# Design review: a helical minibinder against a CheX-like protein

The binder covered a mostly helical surface of a bacterial chemotaxis phosphatase CheX-like domain-containing protein. The site ran from a methionine-rich patch, across a helix bearing a glutamate and a glycine, to a strand carrying an aspartate.

Target sequence: MKAEHINPFIISVSKIMKDICMLDLKIGKPFIKDDKYEEDSSLIKLGIIGALKGEVVLNLHYETALAVISKMMMMPVAEIDAIGQSAISELGNMIAGNAATVFANNSIIIDITTPDYCTGKEYQTSSKQMFCIPFASDIGELSINVFIEE

Starting binder, with two helices and 70 residues: KLERIRRKIRRHREFERLLRKGYERFMRRLERRGDEEARREAEEYKRHYGRLLRMSRENLRAQIRQILAQ

Co-folded model of the target and the binder:
């Protein structure tokens, strides 16, 4: 996996989580993993089209997702309902928009598709391997998971 | 090209609709309290709601501009 294909997502996750949720992220060591996730995780799936083809999955553990929704909306959240799902999907969409701009500044022209929300239980697994970039924060763990076709 | 823009707009409208529902429900709860602290909380939430909407709308415009420039 090339750094120029990953760094835009790292930059964008860090920026958007700071700007929208006032969270500082600590990046962990990237690793290769199977295309599957914890059953109760919140997943925001986005497609990559254009100069690159692939997909991105923003993965938040359940408690992390609750806290992120609460911070984003500035109100307490006890469960992830349709309003919460829409909020966290918009978070993924803002990350995608910023990543597309960063890619364009590096002369890599892509569009990132509209986000689709599901839980880890609902996620349709595949044989592809994901490049996982984990992050830690004061409210829990999340990761951005990237697949780029060759 | 046009279909990608339409899909982004449709998703954004749904986001705004749902966010407004949550905001109005919570604001009504604060109105029922009616104390001075509830009024201060309501003003803070209104400012944050407005800020979130502005950021979301700017992101949508930026994404559309990029598609149209391609």
């Amino acid at each position: 996996m090339k750094a120029e294909h990953i760094n835009p997502f790292i930059i964008s996750v860090s920026k958007i989580m700071k700007d929208i949720c006032m969270l500082d992220l600590k990046i962990g060591k990237p690793f290769i993993k199977d295309d599957k996730y914890e059953e109760d995780s919140s997943l925001i799936k986005l497609g990559i089209i254009g100069a690159l083809k692939g997909e991105v999955v923003l993965n938040l553990h359940y408690e992390t997702a609750l806290a992120v929704i609460s911070k984003m909306m500035m109100m307490p959240v006890a469960e992830i309902d349709a309003i919460g799902q829409s909020a966290i999907s918009e978070l993924g969409n803002m990350i995608a928009g910023n990543a597309a701009t960063v890619f364009a500044n590096n002369s890599i022209i892509i569009d990132i598709t509209t986000p689709d929300y599901c839980t880890g239980k609902e996620y349709q697994t595949s044989s592809k391997q994901m490049f996982c970039i984990p992050f830690a924060s004061d409210i829990g763990e999340l990761s951005i998971n990237v697949f780029i076709e060759e | 090209k046009l279909e990608r823009i339409r899909r982004k707009i449709r998703r954004h409208r749904e986001f705004e609709r749902l966010l407004r529902k949550g905001y109005e429900r919570f604001m009504r709860r604060l109105e029922r309290r009616g104390d001075e602290e509830a009024r201060r909380e309501a003003e803070e939430y209104k400012r944050h709601y407005g800020r979130l909407l502005r950021m979301s709308r700017e992101n949508l415009r930026a994404q559309i501009r990029q598609i149209l420039a391609q």

All structures and binding effects described here were computed, and none was observed experimentally. Each design was made from the best design so far and compared with it. Mutations were carried forward only where stated.

## 1. Positions 15, 25, 56 and 59

The binder received leucine in place of Phe15, glutamine in place of Arg25, aspartate in place of Ser56 and serine in place of Asn59. On the target, Phe15 had touched Ser86 and Glu90, Arg25 had grazed Ile83, Ser56 had hydrogen-bonded to Glu90, and Asn59 had met Asn93 and Met94.

The design greatly underperformed in silico and yielded no reliable pose. Repulsion between the new aspartate and target Glu90 may have contributed.

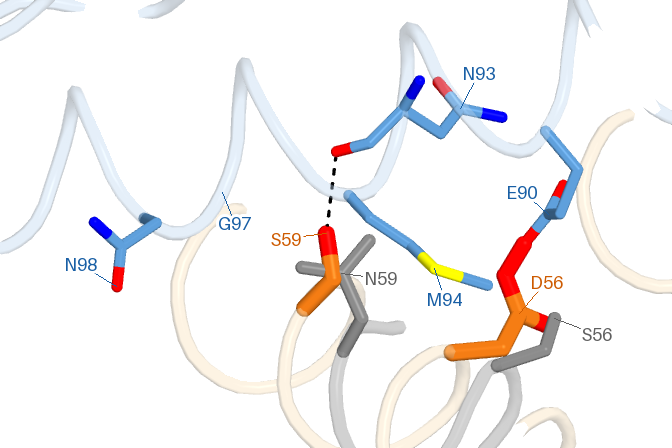
Serine in place of Asn59 and aspartate in place of Ser56 (old side chains gray, new orange), near target Glu90 and Asn93 (blue). The close-ups each come from a single predicted structure, whose polar contacts are dashed; the description keeps to bonds found in a majority of the models.

## 2. Position 26

The only mutation was tyrosine in place of Phe26, which had rested on target Met75 and Pro76.

It was predicted to be helpful and was carried forward. Tyrosine kept both contacts, and binder Arg4 gained packing against target Ile49. A hydroxyl may suit this edge of the patch, though the local contacts offered no explanation.

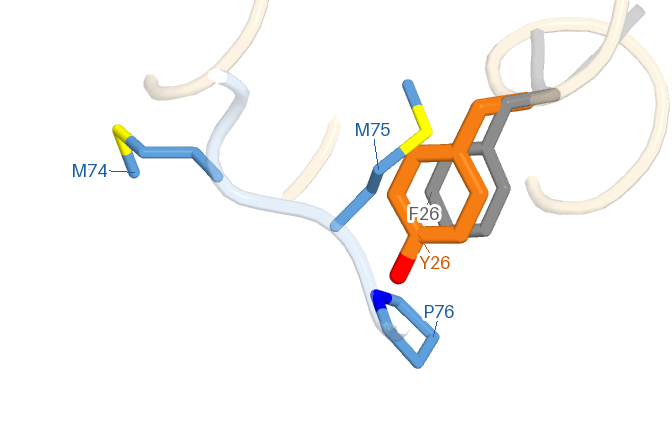
Tyrosine in place of Phe26, beside target Met75 and Pro76.

## 3. Positions 52 and 59

This design had tyrosine in place of Leu52, which had touched target Ile20 and Met72, and aspartate in place of Asn59, which had hydrogen-bonded to the target's Asn93 backbone.

The pair was predicted to be very harmful, and the binder could not be placed confidently. Crowding by the ring or an acid near target Glu90 were possible causes.

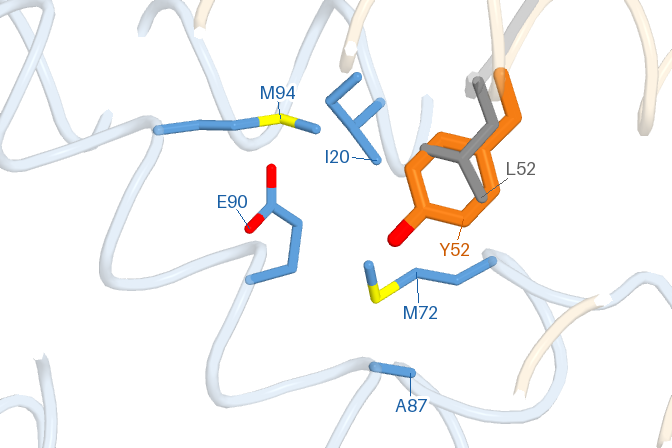
Tyrosine in place of Leu52, near target Ile20 and Met72.

## 4. Positions 48 and 55

Arginine in place of His48 accompanied alanine in place of Met55. The histidine had contacted the target's Met72 backbone and Met74, and the methionine had covered target Ile20.

The mutations were predicted to be harmless. Arginine reached the target's Met22, Met74 and Lys71 backbone, perhaps offsetting the packing lost with alanine.

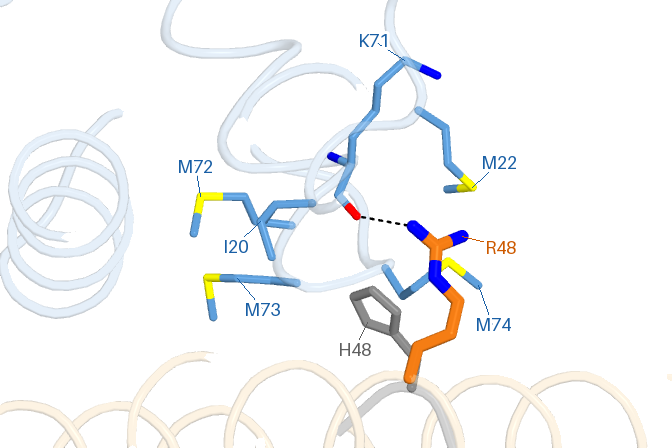
Arginine in place of His48, near target Met22, Lys71 and Met74.

## 5. Positions 19 and 48

Next came isoleucine in place of Leu19, which had grazed target Met73, and valine in place of His48, the partner of target Met72 and Met74.

Computed performance was about level. Isoleucine met target Ala87, while valine kept the Met74 packing without the backbone hydrogen bond, suggesting that this bond was dispensable here.

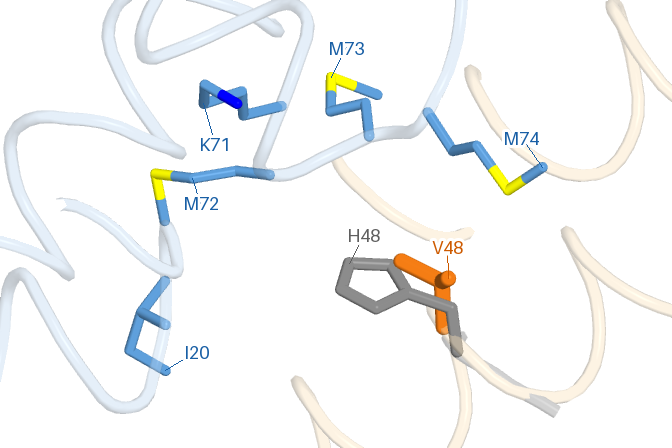
Valine in place of His48, near target Met72 and Met74.

## 6. Positions 52 and 63

Isoleucine in place of Leu52 was paired with tyrosine in place of Gln63. The leucine had touched target Ile20 and Met72; the glutamine had hydrogen-bonded to target Asn93 and lain against Gly97.

The design underperformed badly in silico. Isoleucine kept only Ile20. Tyrosine engaged target Asp111, while binder Lys8 and Arg11 lost their salt bridges, so the ring may have disturbed the charge network.

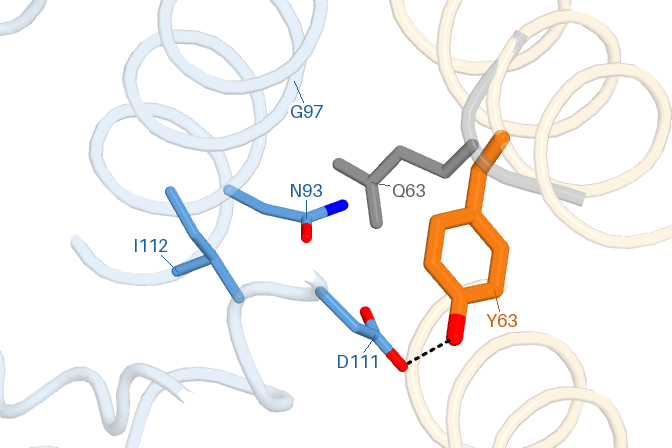
Tyrosine in place of Gln63, near target Gly97 and Asp111.

## 7. Position 63

Lysine in place of Gln63 changed only the residue facing target Asn93 and Gly97.

This was predicted to be very harmful. Lysine kept the Asn93 hydrogen bonds but lost the Gly97 packing, and binder Arg4, Arg11 and Gln66 also lost contacts. Hydrogen bonding apparently could not substitute for a close, uncharged fit over the glycine.

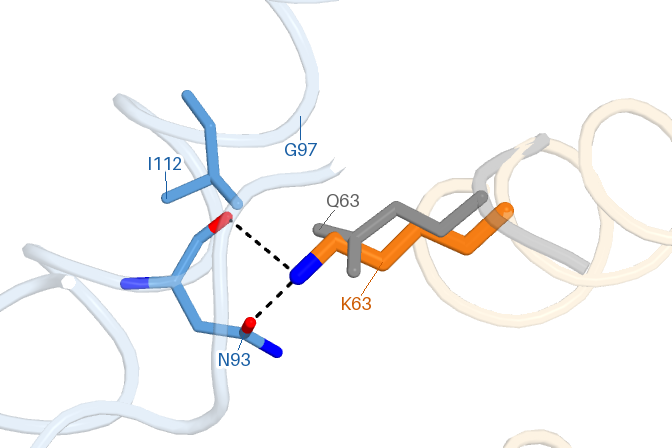
Lysine in place of Gln63, near target Asn93 and Gly97.

## 8. Positions 7, 15, 21 and 45

The mutations were glutamine in place of Arg7, histidine in place of Phe15, arginine in place of Lys21 and phenylalanine in place of Tyr45. Their respective target partners had been Thr114 (faintly), Ala87 and Glu90, Ile83, and Met74 and Met75.

The design underperformed in silico. Histidine exchanged Ala87 packing for hydrogen bonds to target Ser86, while the others kept their partners. Burying a more polar ring may have cost more than those bonds returned.

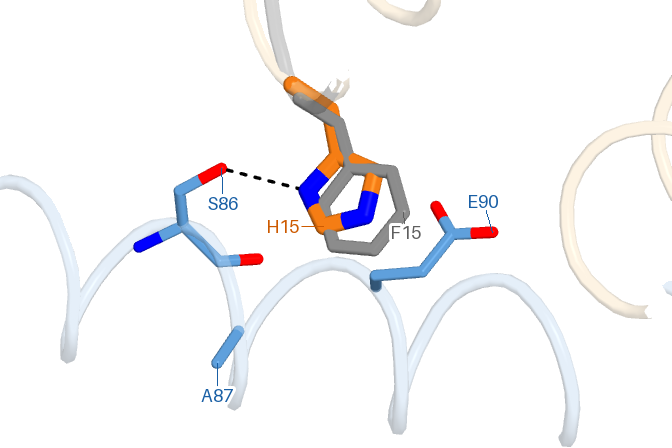
Histidine in place of Phe15, near target Ser86, Ala87 and Glu90.

## 9. Positions 4, 8, 11 and 70

This design carried histidine in place of Arg4, tyrosine in place of Lys8, lysine in place of Arg11 and asparagine in place of Gln70. The first two had formed salt bridges with target Asp111 and the third with Glu90; the last had brushed Ile109.

Together they were predicted to be very harmful. All those salt bridges disappeared, probably leaving the target's acids poorly compensated.

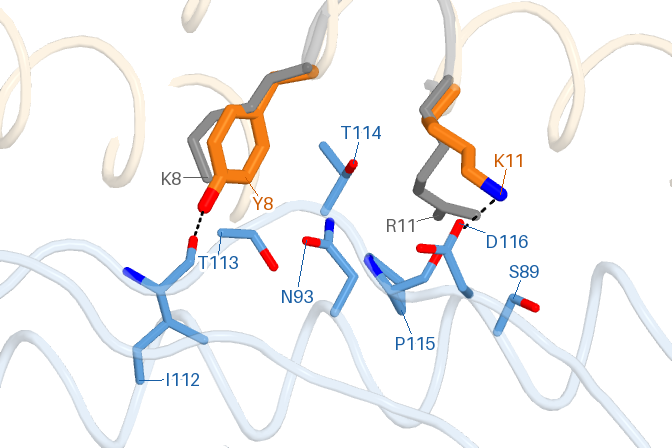
Lysine in place of Arg11 and tyrosine in place of Lys8, near target Ile112, Thr114 and Pro115.

## 10. Positions 11, 45, 59 and 66

The binder took histidine in place of Arg11, alanine in place of Tyr45, serine in place of Asn59 and leucine in place of Gln66. Their main target partners had been, respectively, Glu90, Met74 and Met75, Asn93 and Met94, and Ala100.

The design outperformed the best design so far in silico, and all four mutations were kept. Histidine hydrogen-bonded to Glu90 and leucine lay against Ala100. Alanine and serine made little contact, and binder Gln63 lost its hydrogen bonds to Asn93. Leucine may have suited its nonpolar partner, but no mutation could be credited alone.

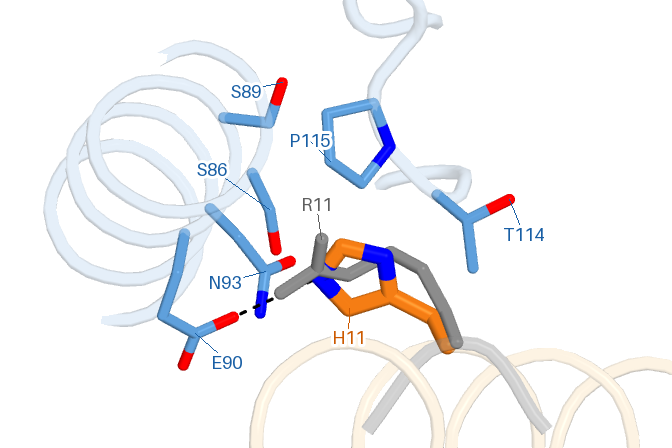
Histidine in place of Arg11, near target Glu90, Thr114 and Pro115.

## 11. Positions 26, 48, 63 and 66

Arginine in place of both Tyr26 and His48 joined glutamate in place of Gln63 and alanine in place of Leu66. The first two had lined the target's methionine patch, and the others had covered its Gly97 and Ala100.

The combination was predicted to be very harmful, leaving no dependable pose. Since arginine at 48 had been tolerated earlier, the other new charges or the shortened side chain at 66 seemed likelier causes.

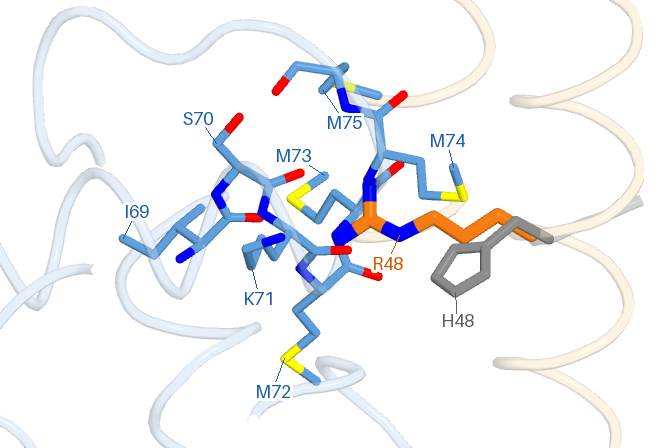
Arginine in place of His48, laid onto the earlier design's pose near target Met72 and Met74.

## 12. Positions 7 and 63

This design had tyrosine in place of Arg7, which had skimmed target Thr114, and threonine in place of Gln63, which had covered target Gly97.

In silico it underperformed by a wide margin. Tyrosine packed against Thr114, but threonine scarcely reached Gly97, perhaps being too short. Binder Lys8 and His11 also lost their bonds to the target's acids.

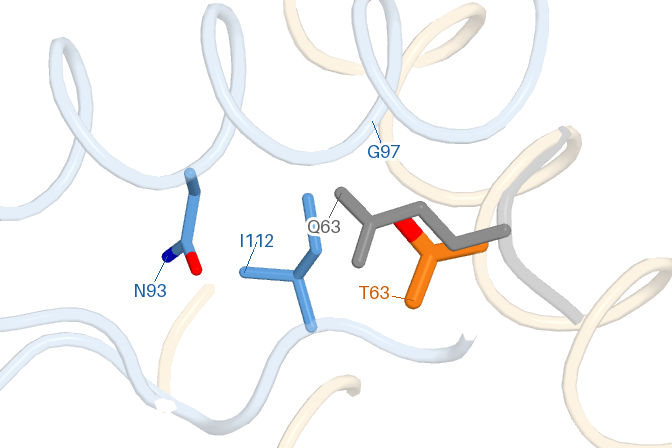
Threonine in place of Gln63, near target Asn93 and Gly97.

## 13. Positions 11, 52, 61 and 66

The mutations were tyrosine in place of His11, valine in place of Leu52, leucine in place of Arg61 and asparagine in place of Leu66. His11 had bonded to target Glu90, the leucines had covered target Ile20, Met72 and Ala100, and Arg61 had lacked a steady partner.

The set was predicted to be harmless. Tyrosine preserved hydrogen bonding to Glu90, and added packing by binder Phe15 and His48 may have balanced looser contacts at 52 and 66.

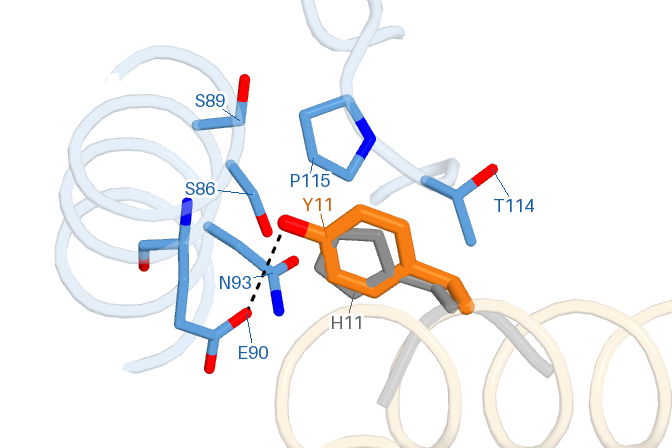
Tyrosine in place of His11, near target Glu90 and Pro115.

## 14. Positions 19 and 48

Phenylalanine in place of Leu19 came with glutamine in place of His48. Both old residues had touched target Met73, and the histidine also Met74 and the Met72 backbone.

The pair was predicted to be helpful and was carried forward. Phenylalanine stayed on Met73, while glutamine hydrogen-bonded to the target backbone at Ile20, Lys71 and Met72. Its flexible amide plausibly suited these exposed groups, although the larger ring may also have contributed.

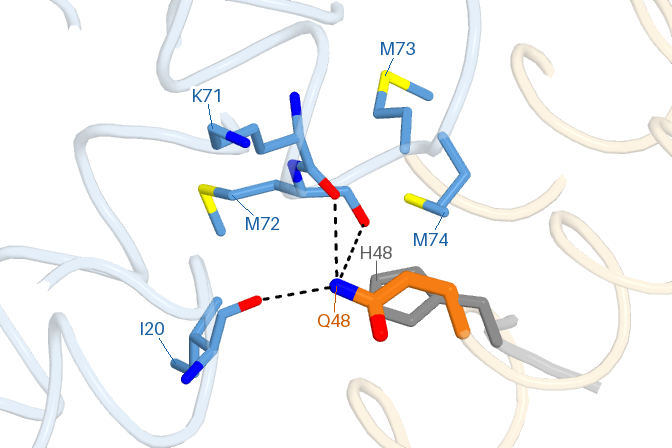
Glutamine in place of His48, near target Ile20, Lys71 and Met72.

## 15. Position 67

Valine in place of Ile67 shortened a side chain resting on target Asp111.

The mutation was predicted to be harmless. Valine held the same contact, so the extra carbon appeared unnecessary.

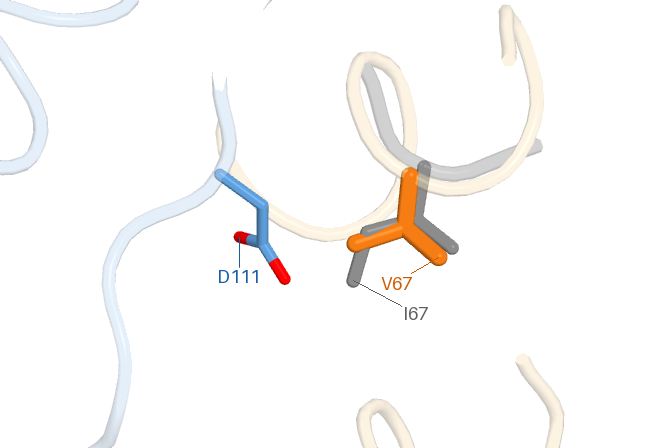
Valine in place of Ile67, beside target Asp111.

## 16. Position 44

Alanine in place of Glu44 removed a charge that had only grazed target Met74.

The prediction hardly moved. Alanine remained peripheral, and a new hydrogen bond from binder Arg51 to the target's Ile20 backbone brought no evident gain.

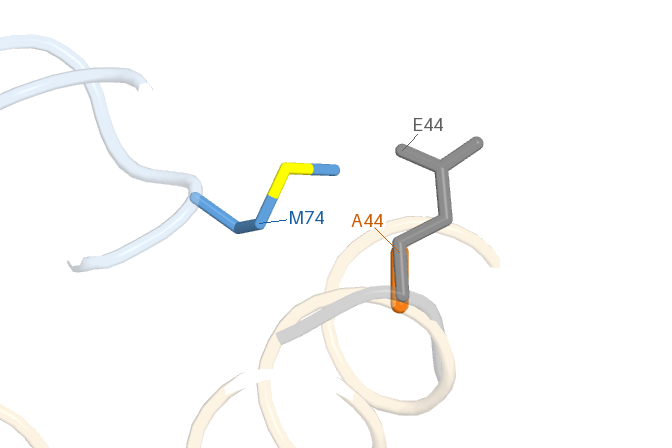
Alanine in place of Glu44, near target Met74.

## 17. Position 23

Histidine in place of Tyr23 altered a ring lightly touching target Met73 and Met75.

The design performed comparably in silico. Histidine brushed only Met73, consistent with a minor role for this position.

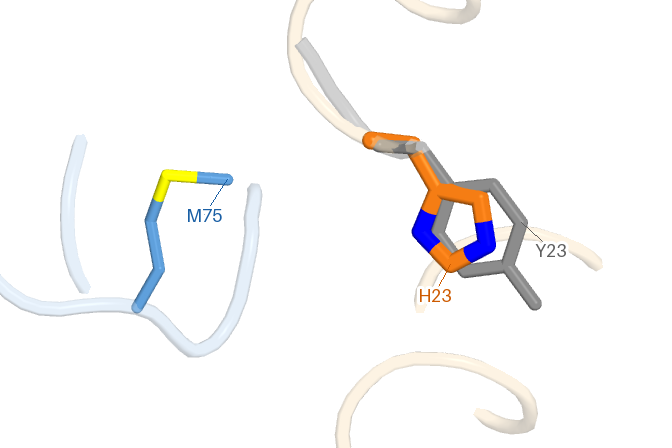
Histidine in place of Tyr23, near target Met75.

## 18. Positions 44 and 67

Alanine in place of Glu44, near target Met74, was combined with valine in place of Ile67, on target Asp111.

Together, as separately, they were predicted to be harmless. Their contacts persisted, and binder Gln63 regained hydrogen bonds to target Asn93 without apparent benefit.

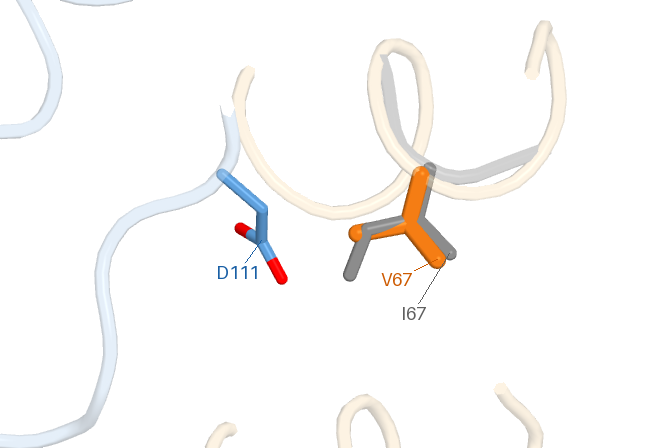
Valine in place of Ile67, beside target Asp111.

## 19. Positions 44 and 51

Alanine in place of Glu44, beside target Met74, accompanied lysine in place of Arg51, which had hydrogen-bonded to the target's Asp19 backbone.

The computed outcome was essentially unchanged, probably because lysine supplied the same bond and alanine stayed marginal.

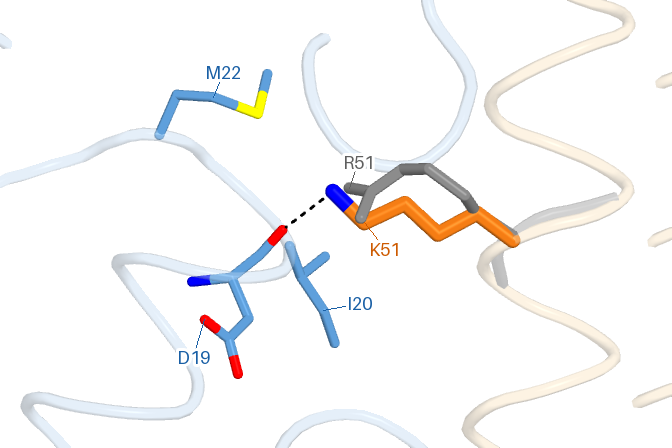
Lysine in place of Arg51, near target Asp19 and Ile20.

## The resulting design and the target's preferences

Design 14 was the best overall and greatly outperformed the starting binder in silico. It carried His11, Phe19, Tyr26, Ala45, Gln48, Ser59 and Leu66, and its interface was modelled with confidence.

Final sequence: KLERIRRKIRHHREFERLFRKGYERYMRRLERRGDEEARREAEEAKRQYGRLLRMSRESLRAQIRLILAQ

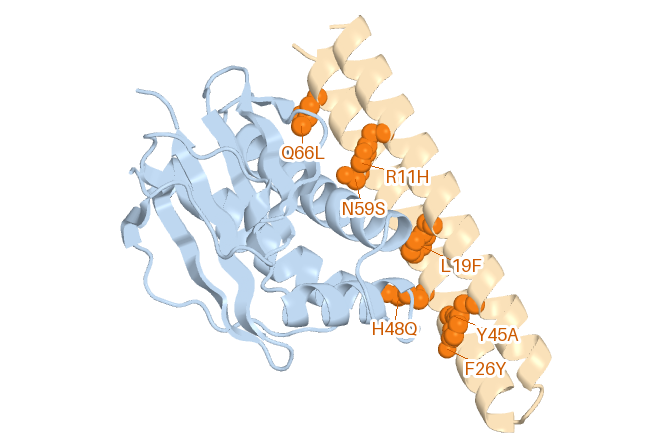
The final complex, with the target pale blue, the binder pale orange and side chains differing from the start as orange spheres.

The predictions favored basic residues at binder positions 4 and 8 against target Asp111, and a hydrogen-bonding side chain at 11 against target Glu90, supported by neutral serine at 56. At 63 they favored glutamine over target Gly97: every design replacing it greatly underperformed, though only lysine was tested alone.

For packing, they favored phenylalanine at 15 on target Ala87, aromatic rings at 19 and 26 on the methionine patch, and leucines at 52 and 66 on target Ile20 and Ala100. Position 48 was tolerant, with glutamine reaching the target backbone in the best design. Most of these preferences were inferred from combined mutations.

The predictions argued against stripping the target's acids of their partners and, less certainly, against acids near target Glu90, a polar ring at binder position 15 or a bulky ring at 52.